The target is the TetR/AcrR family transcriptional regulator C-terminal domain-containing protein from Oscillospiraceae, and the binder is a 65-residue minibinder.

Target sequence: MAQTTKRALAESMKKLLAKSPLDKITVKDLVEDCGVNRQTFYYHFHDVYDLVEWIFREEFANIAREEIDYGRWSEVLYRLADHLTENRALILNVYNSISHGEVTRYVNRVLRPYVAAIVEEQAKGIRVSLENRDFVTDLYTQGAAGLMCNWIETGMRRSQLLRLEKFEQAVDGSLGLVLKNFEGK

Starting binder sequence: SRAEELQKQIFKVAVKIVSSKKKDEELLKEFKSLVKEFEEVEGELSMEVIFAILFVKIFGKKKKN

Predicted structure:
Amino acid sequence: MAQTTKRALAESMKKLLAKSPLDKITVKDLVEDCGVNRQTFYYHFHDVYDLVEWIFREEFANIAREEIDYGRWSEVLYRLADHLTENRALILNVYNSISHGEVTRYVNRVLRPYVAAIVEEQAKGIRVSLENRDFVTDLYTQGAAGLMCNWIETGMRRSQLLRLEKFEQAVDGSLGLVLKNFEGK
Amino acid sequence: SRAEELQKQIFKVAVKIVSSKKKDEELLKEFKSLVKEFEEVEGELSMEVIFAILFVKIFGKKKKN
């Protein structure tokens, strides 16, 4: 089945990444290790980076499928960190193989819709222009993205996850006041 | 498509869950049902749906200990 082949290619990729940087791994290396042909690889993935993206998607999907009661923020955060740390070598290999700017742009793109939705909810009953709502959204999005990227760069240490908790606390206490500063503007 | 529609619905419910001051069991049931339907339709979770699940898990906490 298609998922079985994708998983076999993913296992081969993880094995190769333990020994080599991402930019040194070729489709040829993967298909030889996995025992499939190049056409089978290209049926599923455009290139090696597409396979890496699928690996991350599956790892995050596994975390997302865990039955955790929502509302225990710190426990969820630390469980997510534990799962990411299990893939630390993979994550750091990938992070070191792509530009810092590309990672930052991706993280911002992913976070922005959620921050925008929170800003829109908090702006109910406050007259704030669309332009200023966009600015506030960008401010908080870039703050969150910066903290996430810094966590990765400094070794994904569990002790540093408290900074993300502080960010959530800071948002909870500040966002309404920031929006009120833009009222009527 | 049905998948795109489900992603929009999942996102909207995720935002409602996180914006709520307290745990809302009905919203959680709706969220889980939509995610289940998405996976049935697509055969796998998309990154958009995965991030919505993680968003709820990280930021959907109760404010009490």

Every structure and every binding outcome below is a computational prediction; nothing has been measured in the laboratory.

The first candidate combines two changes to the starting binder, which serves as the template: A52R in helix 3 and G60M in the loop after it. The model does not settle on how the template sits against the target, so we cannot say what Ala52 or Gly60 touches. The candidate is predicted to bind more weakly, and the template stays as it is. No dependable contacts appear for Arg52 or Met60 either. One plausible reason is size: both new side chains are much larger than the ones they replace.

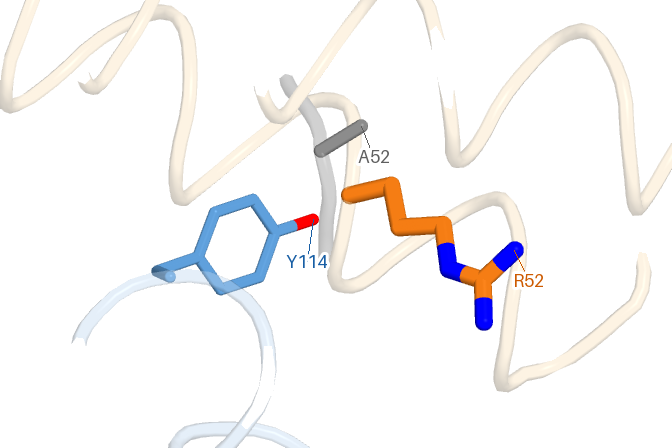
Close-up of A52R, with the old binder side chain in gray, the new one in orange and the target's Tyr114 in blue. Throughout, dashed lines are the polar contacts of just the one model drawn; the discussion ignores those that don't recur across predictions.

The second candidate makes I50E and L54F, both in helix 3. Again the template offers no reliable contacts for Ile50 or Leu54. Predicted binding is weaker, so neither change is kept. The new residues have no settled position, but the chemistry suggests a suspect: I50E swaps a nonpolar side chain for a negative charge, whereas L54F stays nonpolar. That is an inference, since the two changes are tested together.

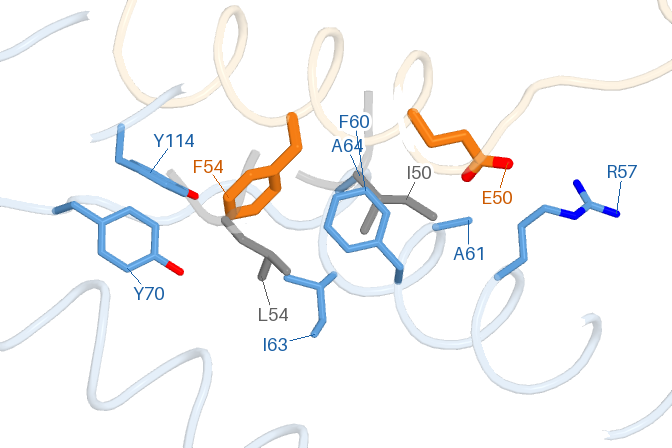
Close-up of I50E and L54F, with the target's Arg57, Phe60, Ala61, Ile63, Ala64, Tyr70 and Tyr114.

Now take K23F, in the loop between helices 1 and 2, together with E39S in helix 2. What Lys23 and Glu39 do at the interface is still unresolved. Predicted binding is about the same, and the template is retained. With no trustworthy contacts before or after, the structure cannot tell us whether the two changes are each neutral or offset one another.

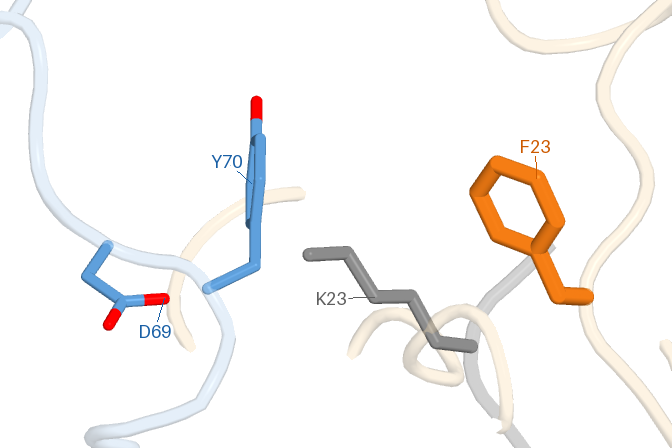
Close-up of K23F, with the target's Asp69 and Tyr70.

Position 39 returns in the next candidate as E39V, paired with G43R in the loop between helices 2 and 3. The template gives no clear contacts for Glu39 or Gly43. This candidate is predicted to bind more weakly and is set aside. Val39 and Arg43 are not placed reliably either. Serine at 39 was tolerated in its own pair, so the nonpolar character of valine may be part of the problem, although G43R could be responsible instead.

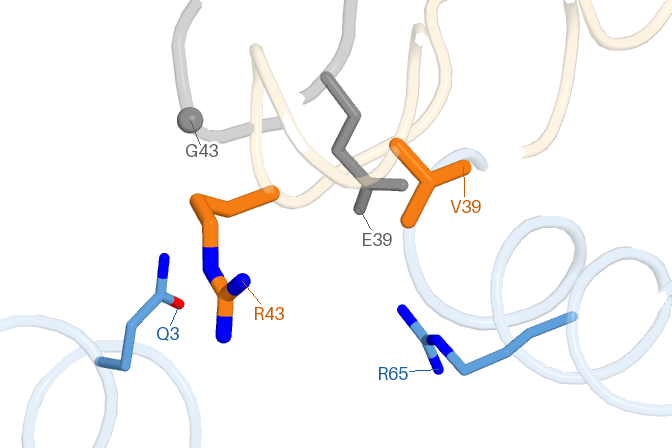
Close-up of E39V and G43R, with the target's Gln3 and Arg65.

Another candidate pairs G43N with K57F, the latter in helix 3. The template's contacts at both positions remain unknown. Predicted binding is essentially unchanged, and the template carries on. Here the new residues can be placed: Asn43 only grazes the target's Gln3, while Phe57 lies against Glu67, Ile68, Trp73 and Val76. An aromatic ring can plausibly rest on that partly nonpolar patch, yet the contacts do not explain why it brings no gain.

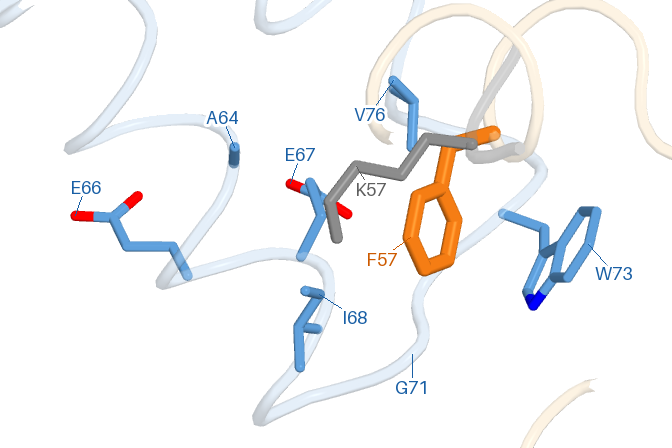
Close-up of K57F, with the target's Ala64, Glu66, Glu67, Ile68, Gly71, Trp73 and Val76.

The following candidate joins K23E to E39F. As before, no confident contacts are available for Lys23 or Glu39 in the template. Predicted binding is weaker, and both changes are dropped. Neither new residue is reliably placed. Phe39, like Val39, is nonpolar where the template has a charge, which may hurt. K23E also reverses a charge, however, so the pair does not isolate the cause.

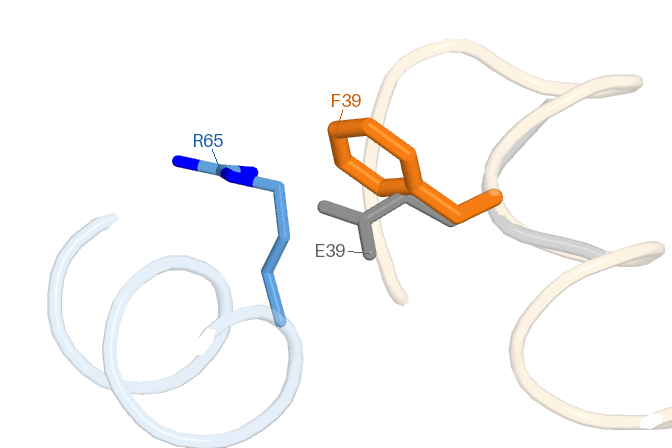
Close-up of E39F, with the old binder laid onto the new pose and the target's Arg65.

A single change, K57Y, revisits helix 3. Lys57 has no dependable contacts in the template. Predicted binding is about the same, so the template does not change. Tyr57 settles against Glu67, Ile68, Trp73 and Val76, the same four target residues that Phe57 meets. Its hydroxyl makes no visible difference. Two aromatic residues at this position now give the same lesson: a well-placed ring is not, by itself, a predicted improvement.

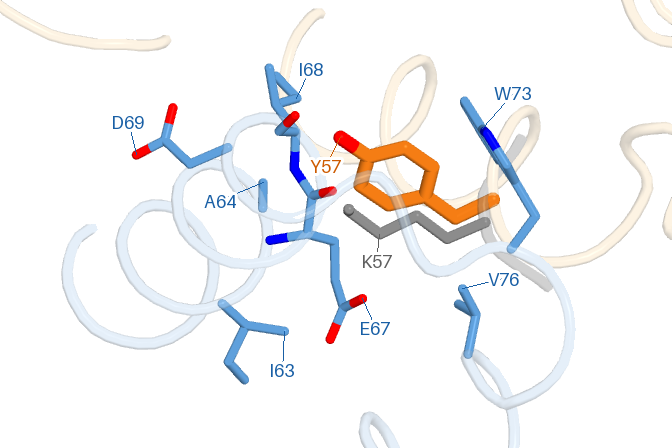
Close-up of K57Y, with the target's Ile63, Ala64, Glu67, Ile68, Asp69, Trp73 and Val76.

Next comes V18K, again a single change, near the end of helix 1. The template shows no reliable contacts for Val18. This candidate is predicted to bind more tightly, and V18K becomes part of the template. Lys18 makes only light contact with the target's Ile118 and Glu121. Its positive charge near the negative Glu121 is a likely source of help, and because nothing else changes, the predicted gain belongs to V18K.

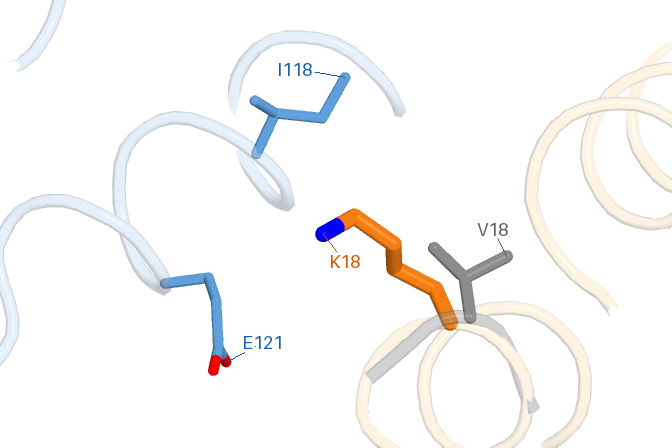
Close-up of V18K, with the old binder laid onto the new pose and the target's Ile118 and Glu121.

With the template's pose now resolved, we can examine E39D and I53R. Glu39 forms a salt bridge with the target's Arg65, and Ile53, in helix 3, packs against Ala64. The candidate is predicted to bind far more weakly, and the template stands. The model no longer finds a dependable pose. I53R probably contributes by putting a charge where a nonpolar residue meets alanine, but the shorter acid at 39 may matter too.

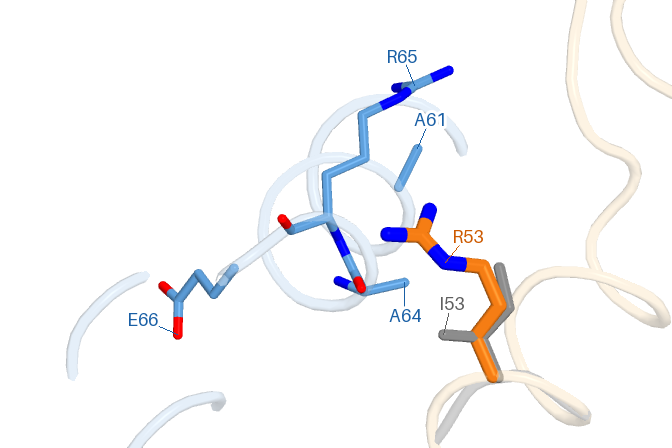
Close-up of I53R, with the variant laid onto the earlier design's pose and the target's Ala61, Ala64, Arg65 and Glu66.

The next pair is F11A in helix 1 and L54F in helix 3. In the template, Phe11 packs on Pro113 and Tyr114, and Leu54 packs on Ala64. Predicted binding is stronger, and both changes are carried forward. Ala11 still meets Pro113 and Tyr114, while Phe54 reaches Phe60, Ile63, Ala64 and Leu80, a nonpolar group that should suit a larger ring. The pose also shifts, bringing the binder's Val15 onto Tyr114 and Ile118, so the credit cannot be divided.

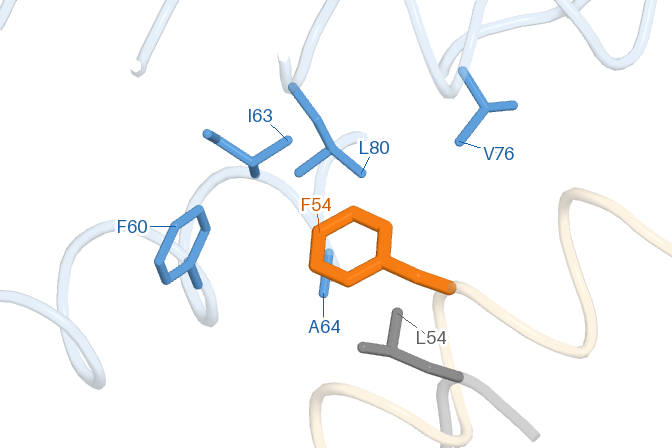
Close-up of L54F, with the target's Phe60, Ile63, Ala64, Val76 and Leu80.

Consider M47L in helix 3 with K64I near the end of the chain. Met47 packs on the target's Phe56, Arg57, Phe60, Tyr106 and Val110; Lys64 has no steady contact. Predicted binding is far weaker, and the template is unchanged. Leu47 keeps only Arg57 and Val110, and Ile64 gains nothing steady. The likely reason is that leucine is shorter than methionine and reaches less of the pocket. Contacts from the binder's Lys61 and Lys62 to Tyr70 and Trp73 also disappear, so M47L may not be the whole story.

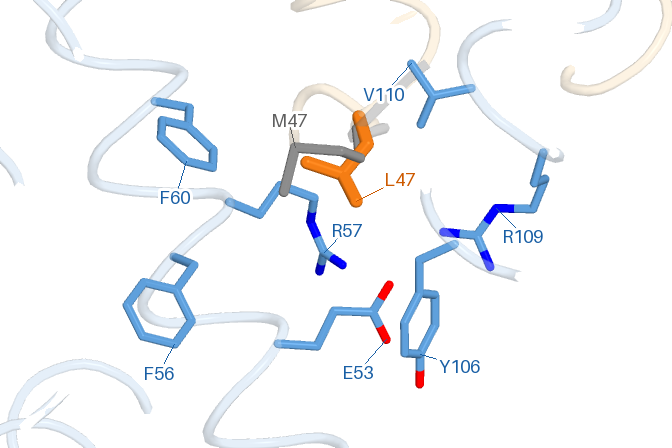
Close-up of M47L, with the target's Glu53, Phe56, Arg57, Phe60, Tyr106, Arg109 and Val110.

F55M in helix 3 is now tried with G60A in the following loop. Phe55 just brushes the target's Tyr114, and Gly60 makes no steady contact. The candidate is predicted to bind more tightly, and both changes join the template. Met55 packs properly on Tyr114, as does the binder's Ala14, while Ala60 still touches nothing steadily. Methionine's flexible, nonpolar side chain may suit the tyrosine better, though G60A could also contribute.

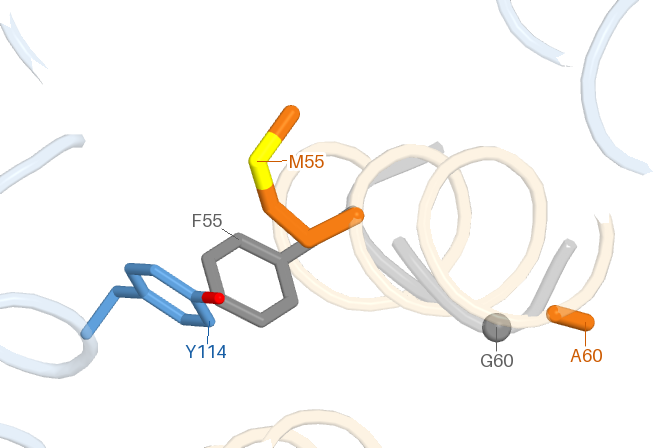
Close-up of F55M and G60A, with the target's Tyr114.

The next two changes, S20A and K23R, sit in the loop between helices 1 and 2. Neither Ser20 nor Lys23 has a steady contact with the target. Predicted binding is stronger, and both changes are kept. Yet Ala20 and Arg23 do not touch the target steadily either, and a few contacts elsewhere are lost. The interface does not explain this gain.

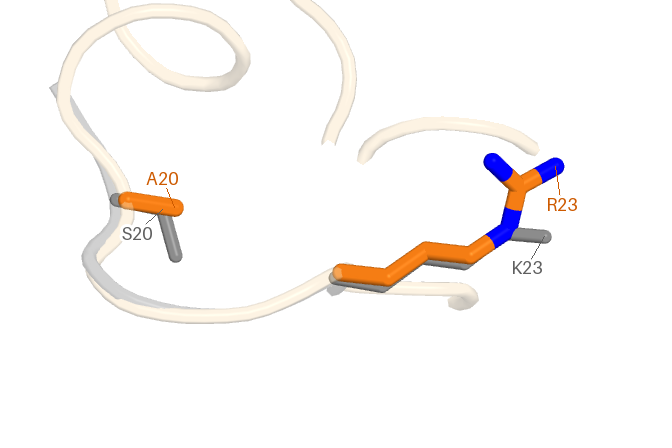
Close-up of K23R and S20A, with no target residue close enough to be drawn.

Helix 3 is the setting for K57R and F59Y. The side chain of Lys57 hydrogen-bonds to the backbone of the target's Ala64 and Glu66 and packs on Ala64 and Val76; Phe59 packs on Glu168. The pair is predicted to bind far more weakly, so the template keeps Lys57 and Phe59. Arg57 retains the bond to Ala64's backbone but loses the one to Glu66, and packs on Glu67 instead. Tyr59 hydrogen-bonds to Glu168, while Lys18 loses its salt bridge to that same residue. Competition for Glu168 is a possible reason.

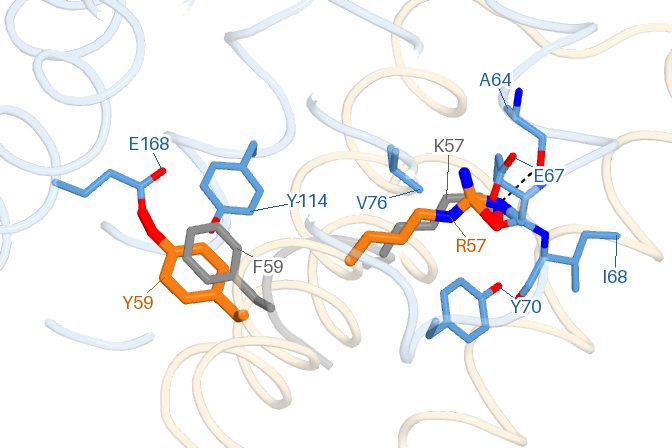
Close-up of K57R and F59Y, with the target's Ala64, Glu67, Ile68, Tyr70, Val76, Tyr114 and Glu168.

Finally for these positions, E39L is combined with I53F. Glu39 holds its salt bridge with the target's Arg65, and Ile53 packs on Ala64. Predicted binding is far weaker, and neither change is adopted. Phe53 actually touches more, meeting Ala64, Glu67, Ile68 and Val76, but Leu39 barely meets Arg65. An uncharged leucine cannot replace the salt bridge, which probably costs more than the added packing returns.

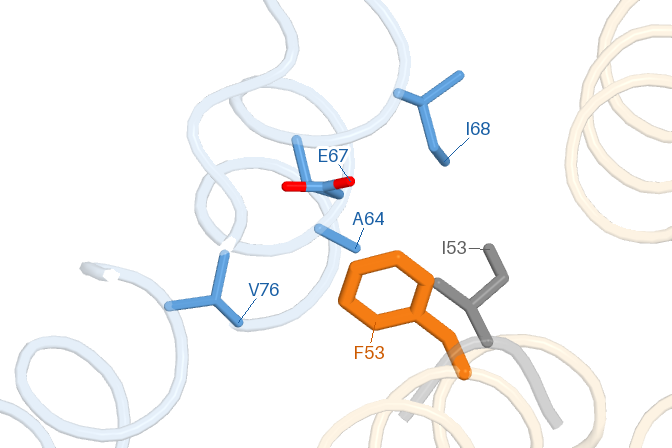
Close-up of I53F, with the target's Ala64, Glu67, Ile68 and Val76.

The overall best is therefore the template carrying V18K, F11A, L54F, F55M, G60A, S20A and K23R. It is predicted to bind far more tightly than the starting binder, and its modelled pose is confident.

Final binder sequence: SRAEELQKQIAKVAVKIKSAKKRDEELLKEFKSLVKEFEEVEGELSMEVIFAIFMVKIFAKKKKN

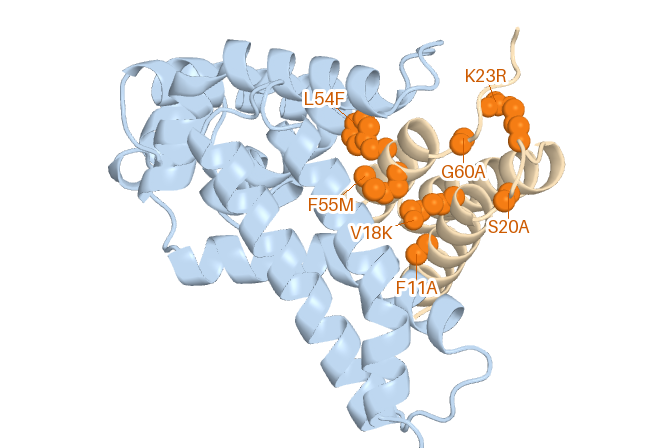
The whole final complex, with the target in pale blue, the binder in pale orange and the side chains that differ from the start as orange spheres.

What does this target want from a binder? The predictions favor a mostly nonpolar helix 3, framed by well-placed charges. Ile50, Ile53, Phe54 and Ile58 cover a patch built from the target's Phe60, Ala61, Ile63, Ala64, Trp73, Val76, Leu77 and Leu80. Nonpolar side chains suit these positions, and charge is best avoided at 50 and 53, though both charged variants came with partners. More bulk is not always better: phenylalanine accompanies a gain at 54 but a large loss at 53.

Met47 fills the space around Phe56, Arg57, Phe60 and Val110, where a long, flexible side chain seems preferable to leucine. Around Pro113 and Tyr114, the predictions favor small or nonpolar residues: Ala11, Ala14, Val15, Phe51 and Met55.

Charges work best opposite their partners. Glu39 pairs with Arg65, Glu44 with Lys6 and Arg57, Glu48 with Arg109, and Lys18 with Glu168. Keep an acid at 39, preferably glutamate; no replacement there improves predicted binding, although each was tested alongside another change. Lysine at 18 has the clearest support, having been tested alone. At 57, lysine is a sound choice: aromatics bring no predicted gain, and arginine appears only in a much weaker pair. Keep Phe59 as well, with the same doubt about that pair.

Finally, do not judge a change by its contacts alone. Added packing sometimes brings no predicted benefit, and loop changes that never touch the target can accompany a gain.